Nanobody design against a gammaproteobacterial glycosyltransferase

The target is a glycosyltransferase from Gammaproteobacteria: MSKVSIYIPTHNRIDLLKRAIKSVFSQTYKNWELLIVNDASEDGTREYLDNLTKIDSRVKVFHNEYSLGACSSRNIAIKNATGYYITGLDDDDYFTENRIESLLSDYDSKYSFISHCHKIDNGKRVKKCLSYEGDFCLKDILNKNFVGNQVFTETDKIRSVNGFDESLPAWQDYDLWVRLTIKYGIFKKIKKYTYIMDIAHEKDRITNSAKPAKGSQIFIDKYEMYSSDRLQKNKIIKKIIDKEKISFTQILKVIDKDNFVGIIKYVSR

Starting nanobody, numbered sequentially rather than by an antibody scheme: QVQLVESGGGLVQVGGSLRLSCVVSGSIKIILLMGWYRQAPGKRREMVADILSFGNTDYAGSVKGRFTISRDNAKKTSYLQMNNVKPEDTGVYYCRLASLSNYWGQGTQVTVSS

Predicted complex (target, then binder):
Amino acid sequence: MSKVSIYIPTHNRIDLLKRAIKSVFSQTYKNWELLIVNDASEDGTREYLDNLTKIDSRVKVFHNEYSLGACSSRNIAIKNATGYYITGLDDDDYFTENRIESLLSDYDSKYSFISHCHKIDNGKRVKKCLSYEGDFCLKDILNKNFVGNQVFTETDKIRSVNGFDESLPAWQDYDLWVRLTIKYGIFKKIKKYTYIMDIAHEKDRITNSAKPAKGSQIFIDKYEMYSSDRLQKNKIIKKIIDKEKISFTQILKVIDKDNFVGIIKYVSR
Amino acid sequence: QVQLVESGGGLVQVGGSLRLSCVVSGSIKIILLMGWYRQAPGKRREMVADILSFGNTDYAGSVKGRFTISRDNAKKTSYLQMNNVKPEDTGVYYCRLASLSNYWGQGTQVTVSS
């Protein structure tokens, strides 16, 4: 019934891109458009995508003349989307066959957006990862990214907050989710596992771990959240990483099911 | 207690200009969004313009190119510059502030006369 826009930014990942695209063609819900932004790939992606547009009119392709990055590429897709609804897909990930149908069934316009949980594909197994679910407000998301990598919402809502902030070195998704929540209120995280995140190739992303700390500080500065629990937790976590003395009470303030093993390892040292 | 105080409303001729101001009074450290909404008689309240703390702006299609929203963080004030006003711009204009909570002003009347 209503059209869903699906966007994929891609750069030099033709084989993984093909898997991502195949997962879109396999959707049970058929009324979609696929916007693929080729960020100046040199691996045959341009020719592959140009041929794909000849096969299926639901596919729209945009080629950057030089690499603009993933956020700029996503914003090109968001600008050109014609669906009432929109969601993203990274070129190294893929959907289950029922993802779009399930998201449509779960969506309610009272939410700023919804998100499903994901599975991890490590090359050997595909297993469930995240267990958060429920309704969340601005206070919640300012303290922790309960959303993850992708949302499903109305195209006009993402456009009304100007899409991704291209100036951010990291946490671009989280920043957008916060801005949507500021403007439109509560969102829902739903315990359905319709997105497959591929980490089998993430050994090449060891350098990416340094950027999250820098992006975290820029995110905090951007939102001026000095009174939030997240800022206090981040300060305690930084002390743990820097091996400064911390109290048992401070450890209790930051411990959760995502960091329990890491904190126990630190404390037992 | 946080309160929003609108000013600058009134009577303006078609094609004229008017500047609305919204001043935040009370103790608030974090202002994430400031916005202006309007309500004509018998109609629903509609967004006119808003601005995020980082300067990102959004406008209703009916006012784009004619109205400009801005904010002064030091004065905790938002402004709505209304240029080339039309009869359909008549209504009560409400200031909105989003922090951890949403706050609304009491509204200021704008009347566009020919």

All structures and effects on binding are computed and have not been tested by experiment.

The first trial changes the binder's isoleucine 28 to valine, at a CDR1 position with no steady target contact. The variant scores level with the starting design, which remains the reference. Valine makes no steady contact either, so the missing methyl group probably matters little.

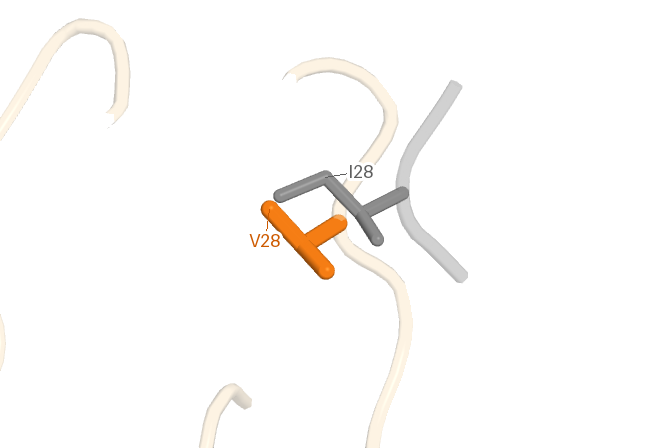
Isoleucine 28 to valine, with the old side chain gray and the new one orange; target residues, blue in close-ups, are too distant to appear. Each close-up shows one of several predicted models, with close polar atoms joined by dashes; a bond that most other predictions lack is treated as absent in the text.

Also in CDR1, isoleucine 30 to arginine replaces a residue that rests against Met225 in a target loop. Predicted affinity is higher, and this design becomes the reference. Arg30 keeps the Met225 contact, while the binder's Leu100 picks up the target's Tyr226. Arginine may suit this spot because its flexible stem can lie along methionine while its charged tip stays in water.

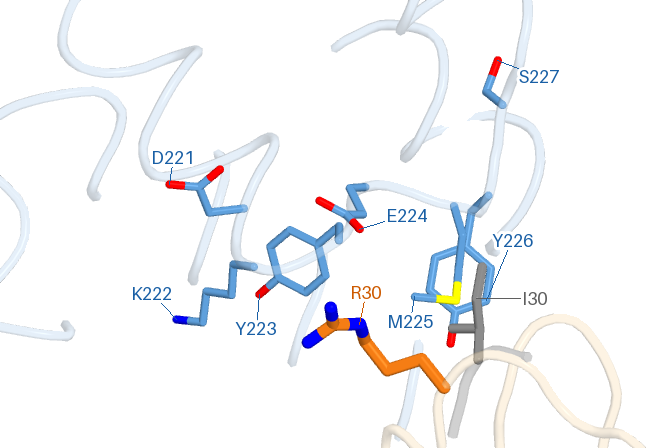
Isoleucine 30 to arginine beside target residues Asp221 through Ser227.

In CDR2, asparagine 56 to leucine alters a residue lying against the target's Asn162. Predicted binding is essentially unchanged, and Asn56 stays. Leucine reaches the target's Val161 as well as Asn162, but the added contact brings no evident benefit.

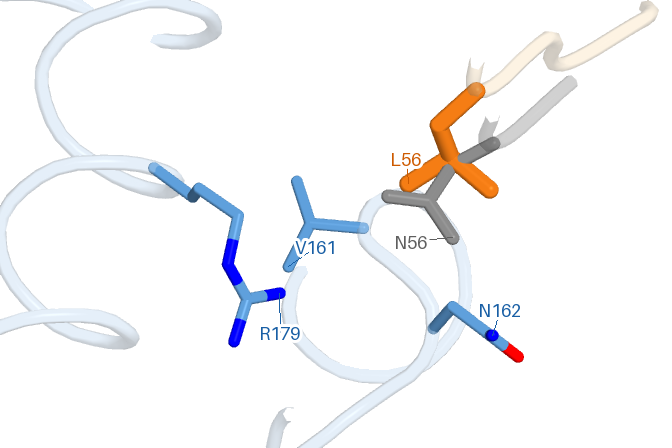
Asparagine 56 to leucine near the target's Val161, Asn162 and Arg179.

The next trial changes arginine 30 to leucine, at the contact with the target's Met225. The variant scores below the reference. Leu30 touches the target's Met225 and Tyr226, and the binder's Leu52 and Asn56 gain contacts with Ile182 and the Val161 backbone, respectively. However, the binder's Arg96 loses its hydrogen bond to the target's Ile182 backbone, which may outweigh those additions.

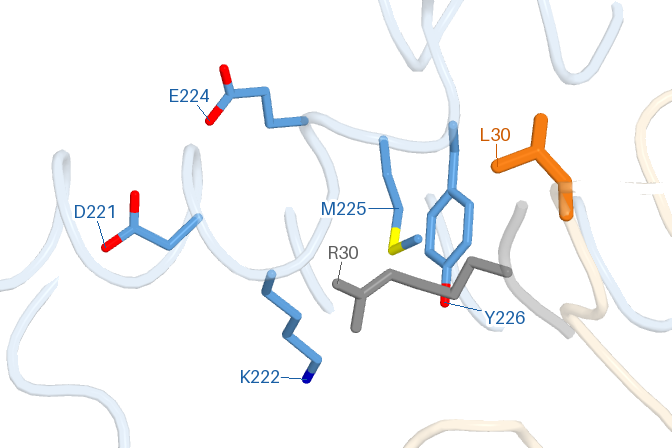
Arginine 30 to leucine near the target's Glu224, Met225 and Tyr226.

Leucine 33 to proline changes a CDR1 residue nestled against Ile182 and Lys183 on a target helix. The result is a large predicted loss, with no reliable model of the complex. Proline lacks leucine's reach and constrains the backbone, and either could disturb the fit.

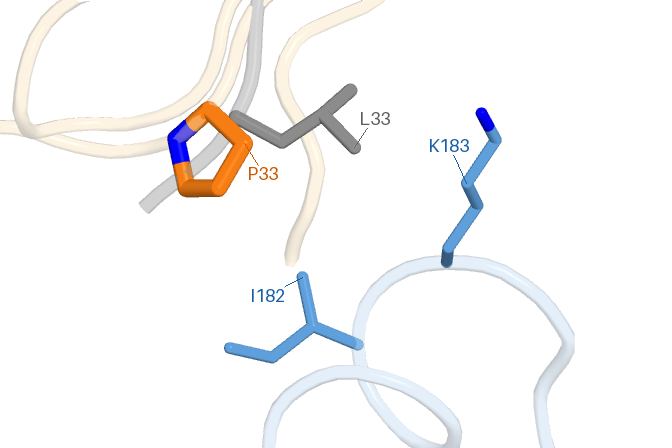
Leucine 33 to proline, overlaid on the earlier pose beside the target's Ile182 and Lys183.

Leucine 33 to phenylalanine puts an aromatic ring at the same contact with the target's Ile182 and Lys183. This design scores far below the reference and cannot be placed confidently on the target. Hydrophobic character alone seems insufficient, perhaps because the ring is too bulky here.

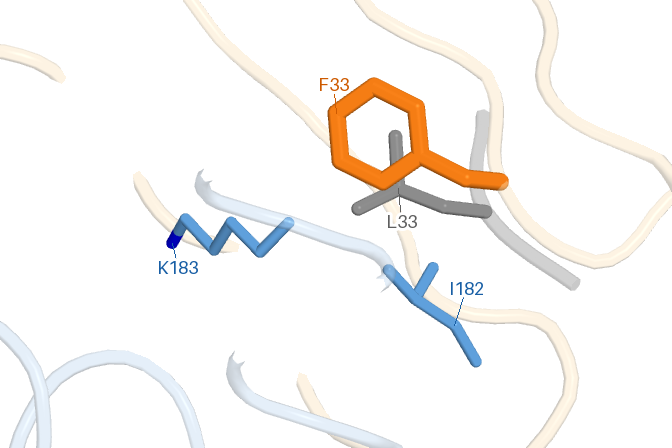
Leucine 33 to phenylalanine with the target's Ile182 and Lys183.

Arginine 30 to phenylalanine again replaces the binder residue next to the target's Met225. Predicted affinity is much lower, and the binding arrangement becomes uncertain. Since isoleucine, leucine and phenylalanine all trail arginine, this position appears to prefer a flexible, polar-ended side chain and to tolerate a rigid ring least.

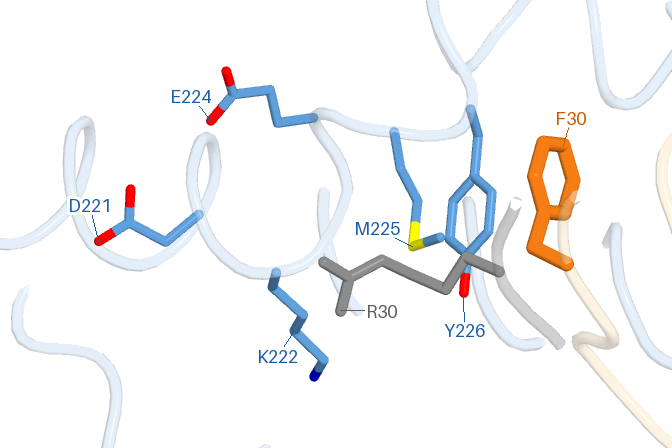
Arginine 30 to phenylalanine near the target's Glu224, Met225 and Tyr226.

One trial combines aspartate 58 to serine in CDR2 with arginine 96 to glutamate in CDR3. Asp58 touches the target's Ser160 and forms a salt bridge with Lys183, while Arg96 hydrogen-bonds to the backbone of Ile182 and Lys183. The variant is predicted to bind far more weakly and has no dependable pose. Serine lacks the charge for a salt bridge, and glutamate cannot donate hydrogen bonds to backbone carbonyls, so either mutation or both could be responsible.

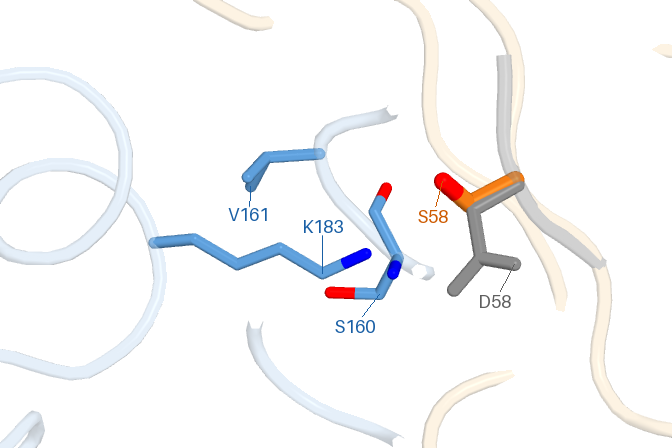
Aspartate 58 to serine, overlaid on the earlier pose near the target's Ser160, Val161 and Lys183.

Leucine 33 to alanine shortens the side chain that meets the target's Ile182 and Lys183. A large predicted loss follows, again without a credible bound structure. With smaller, larger and backbone-constraining replacements all faring badly, the site probably depends on leucine's particular size and shape.

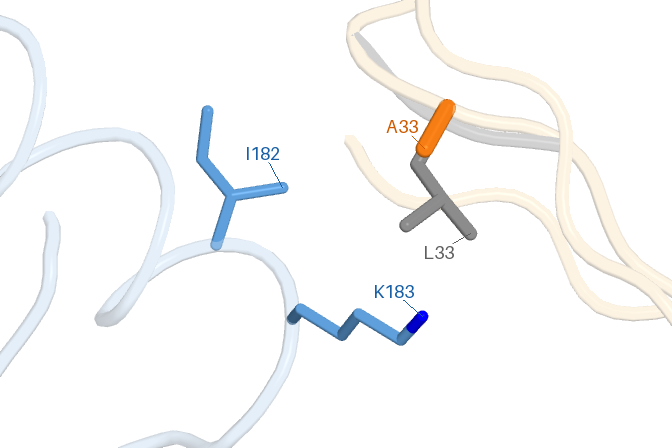
Leucine 33 to alanine, overlaid on the earlier pose beside the target's Ile182 and Lys183.

Leucine 52 to glutamate in CDR2 is paired with arginine 96 to lysine. In the reference, Leu52 leans on the target's Val161, and Arg96 bonds to the Ile182 and Lys183 backbone. The pair scores far below the reference, leaving the placement unresolved. Glutamate brings charge to a hydrophobic contact, and lysine lacks arginine's broad hydrogen-bonding group, but their effects cannot be separated.

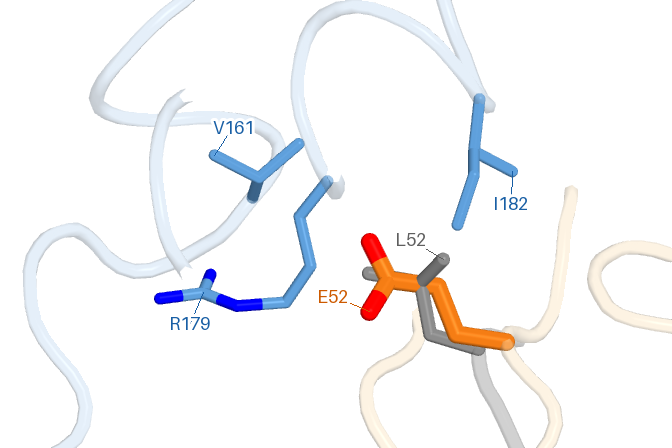
Leucine 52 to glutamate near the target's Val161, Arg179 and Ile182.

In CDR3, serine 99 to glycine removes a side chain that only grazes the target's Leu138 and Tyr226. This variant is predicted to bind more weakly. Gly99 just brushes Leu138, and the binder's Arg96 loses its hydrogen bond to Ile182. Glycine may loosen the loop that positions Arg96.

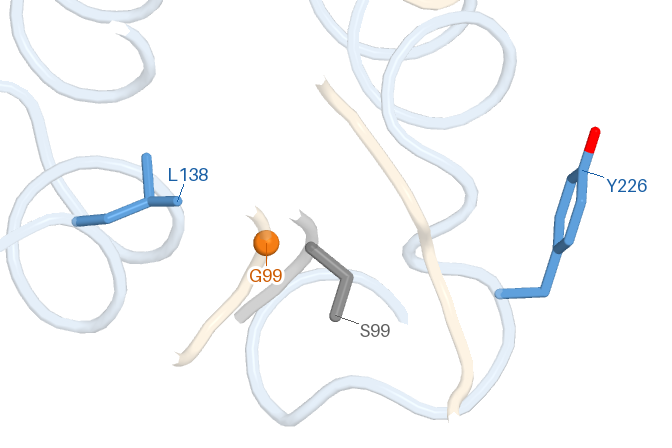
Serine 99 to glycine near the target's Leu138 and Tyr226.

Aspartate 50 to leucine replaces a CDR2 residue that lies against the target's Lys183 and forms a salt bridge with it. Predicted affinity is far lower, and no convincing complex emerges. Leucine is similar in size but uncharged, so losing the charge pair is the likely cause.

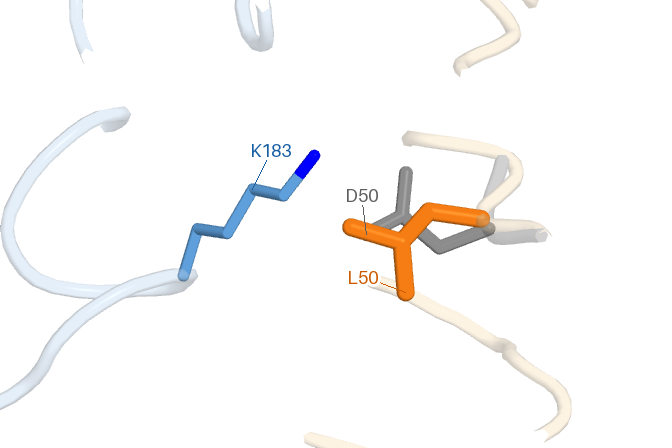
Aspartate 50 to leucine, overlaid on the earlier pose beside the target's Lys183.

Two CDR3 mutations come together, alanine 98 to valine and serine 101 to glutamate. Ala98 makes only glancing contact with the target's Ile182, and Ser101 has no steady partner. The combination brings a large predicted gain and becomes the reference, carrying Arg30 forward. Val98 now sits against Ile182, while Glu101 still has no steady contact. Fuller hydrophobic packing is a plausible explanation, though neither mutation is tried alone.

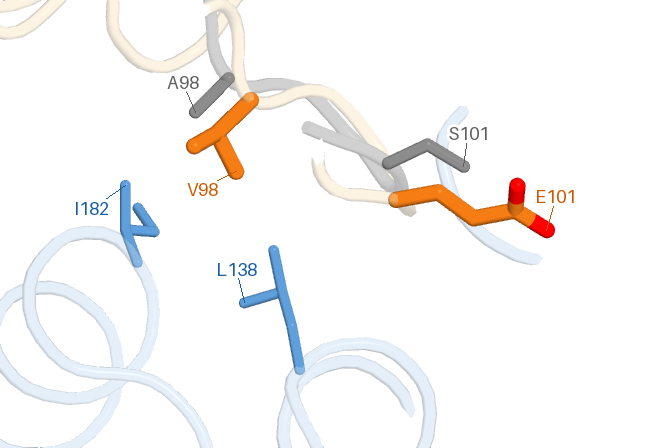
Alanine 98 to valine and serine 101 to glutamate, with the target's Leu138 and Ile182.

Leucine 52 to phenylalanine enlarges a CDR2 residue that touches the target's Ile182 in the new reference. The variant is predicted to bind more tightly and takes over as the reference. Phe52 spans the target's Val161, Arg179 and Ile182, while the binder's Leu32 gains contact with Tyr223 and its Phe54 with Arg179. The ring probably covers this patch, including arginine's hydrocarbon stem, more fully than leucine does.

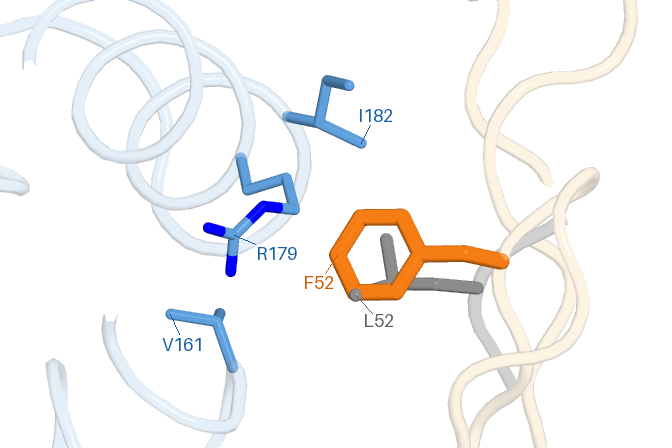
Leucine 52 to phenylalanine with the target's Val161, Arg179 and Ile182.

The best design overall carries Arg30, Phe52, Val98 and Glu101, has a confidently modeled interface and scores far above the start: QVQLVESGGGLVQVGGSLRLSCVVSGSIKRILLMGWYRQAPGKRREMVADIFSFGNTDYAGSVKGRFTISRDNAKKTSYLQMNNVKPEDTGVYYCRLVSLENYWGQGTQVTVSS

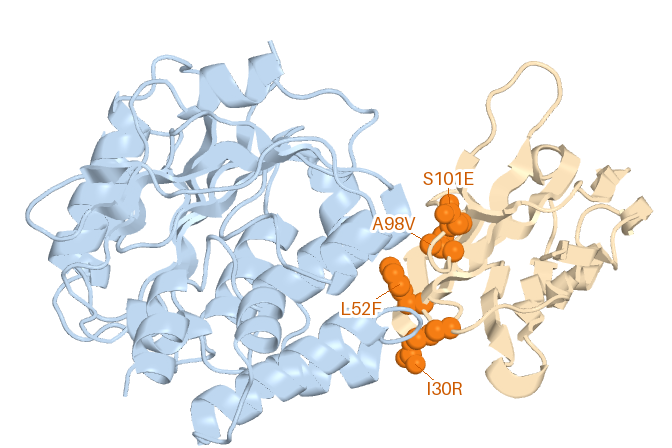
The final complex, with the target pale blue, the binder pale orange and side chains that differ from the start as orange spheres.

The predictions favor a binder built around the target's Ile182 and Lys183. Ile182 takes hydrophobic side chains from the binder's Leu32, Leu33, Phe52 and Val98, with leucine preferred at 33 and an aromatic ring at 52. Lys183 pairs with the acidic Asp50 and Asp58, and its backbone accepts a hydrogen bond from Arg96. The support for Asp58, Arg96 and Val98 is less direct, since each is changed only alongside another mutation.

Around this core, the models favor arginine at binder position 30, against the target's Glu224 and Met225. The binder's Phe54 lies against Arg179, Lys222 and Tyr223, and its Leu100 against Lys139, though neither is varied. Positions 28 and 56 tolerate the replacements tried. The predictions argue against hydrophobic residues at 30, proline, alanine or phenylalanine at 33, loss of the charge at 50 and glycine at 99, and they call for caution with glutamate at 52 or any change to Asp58 or Arg96.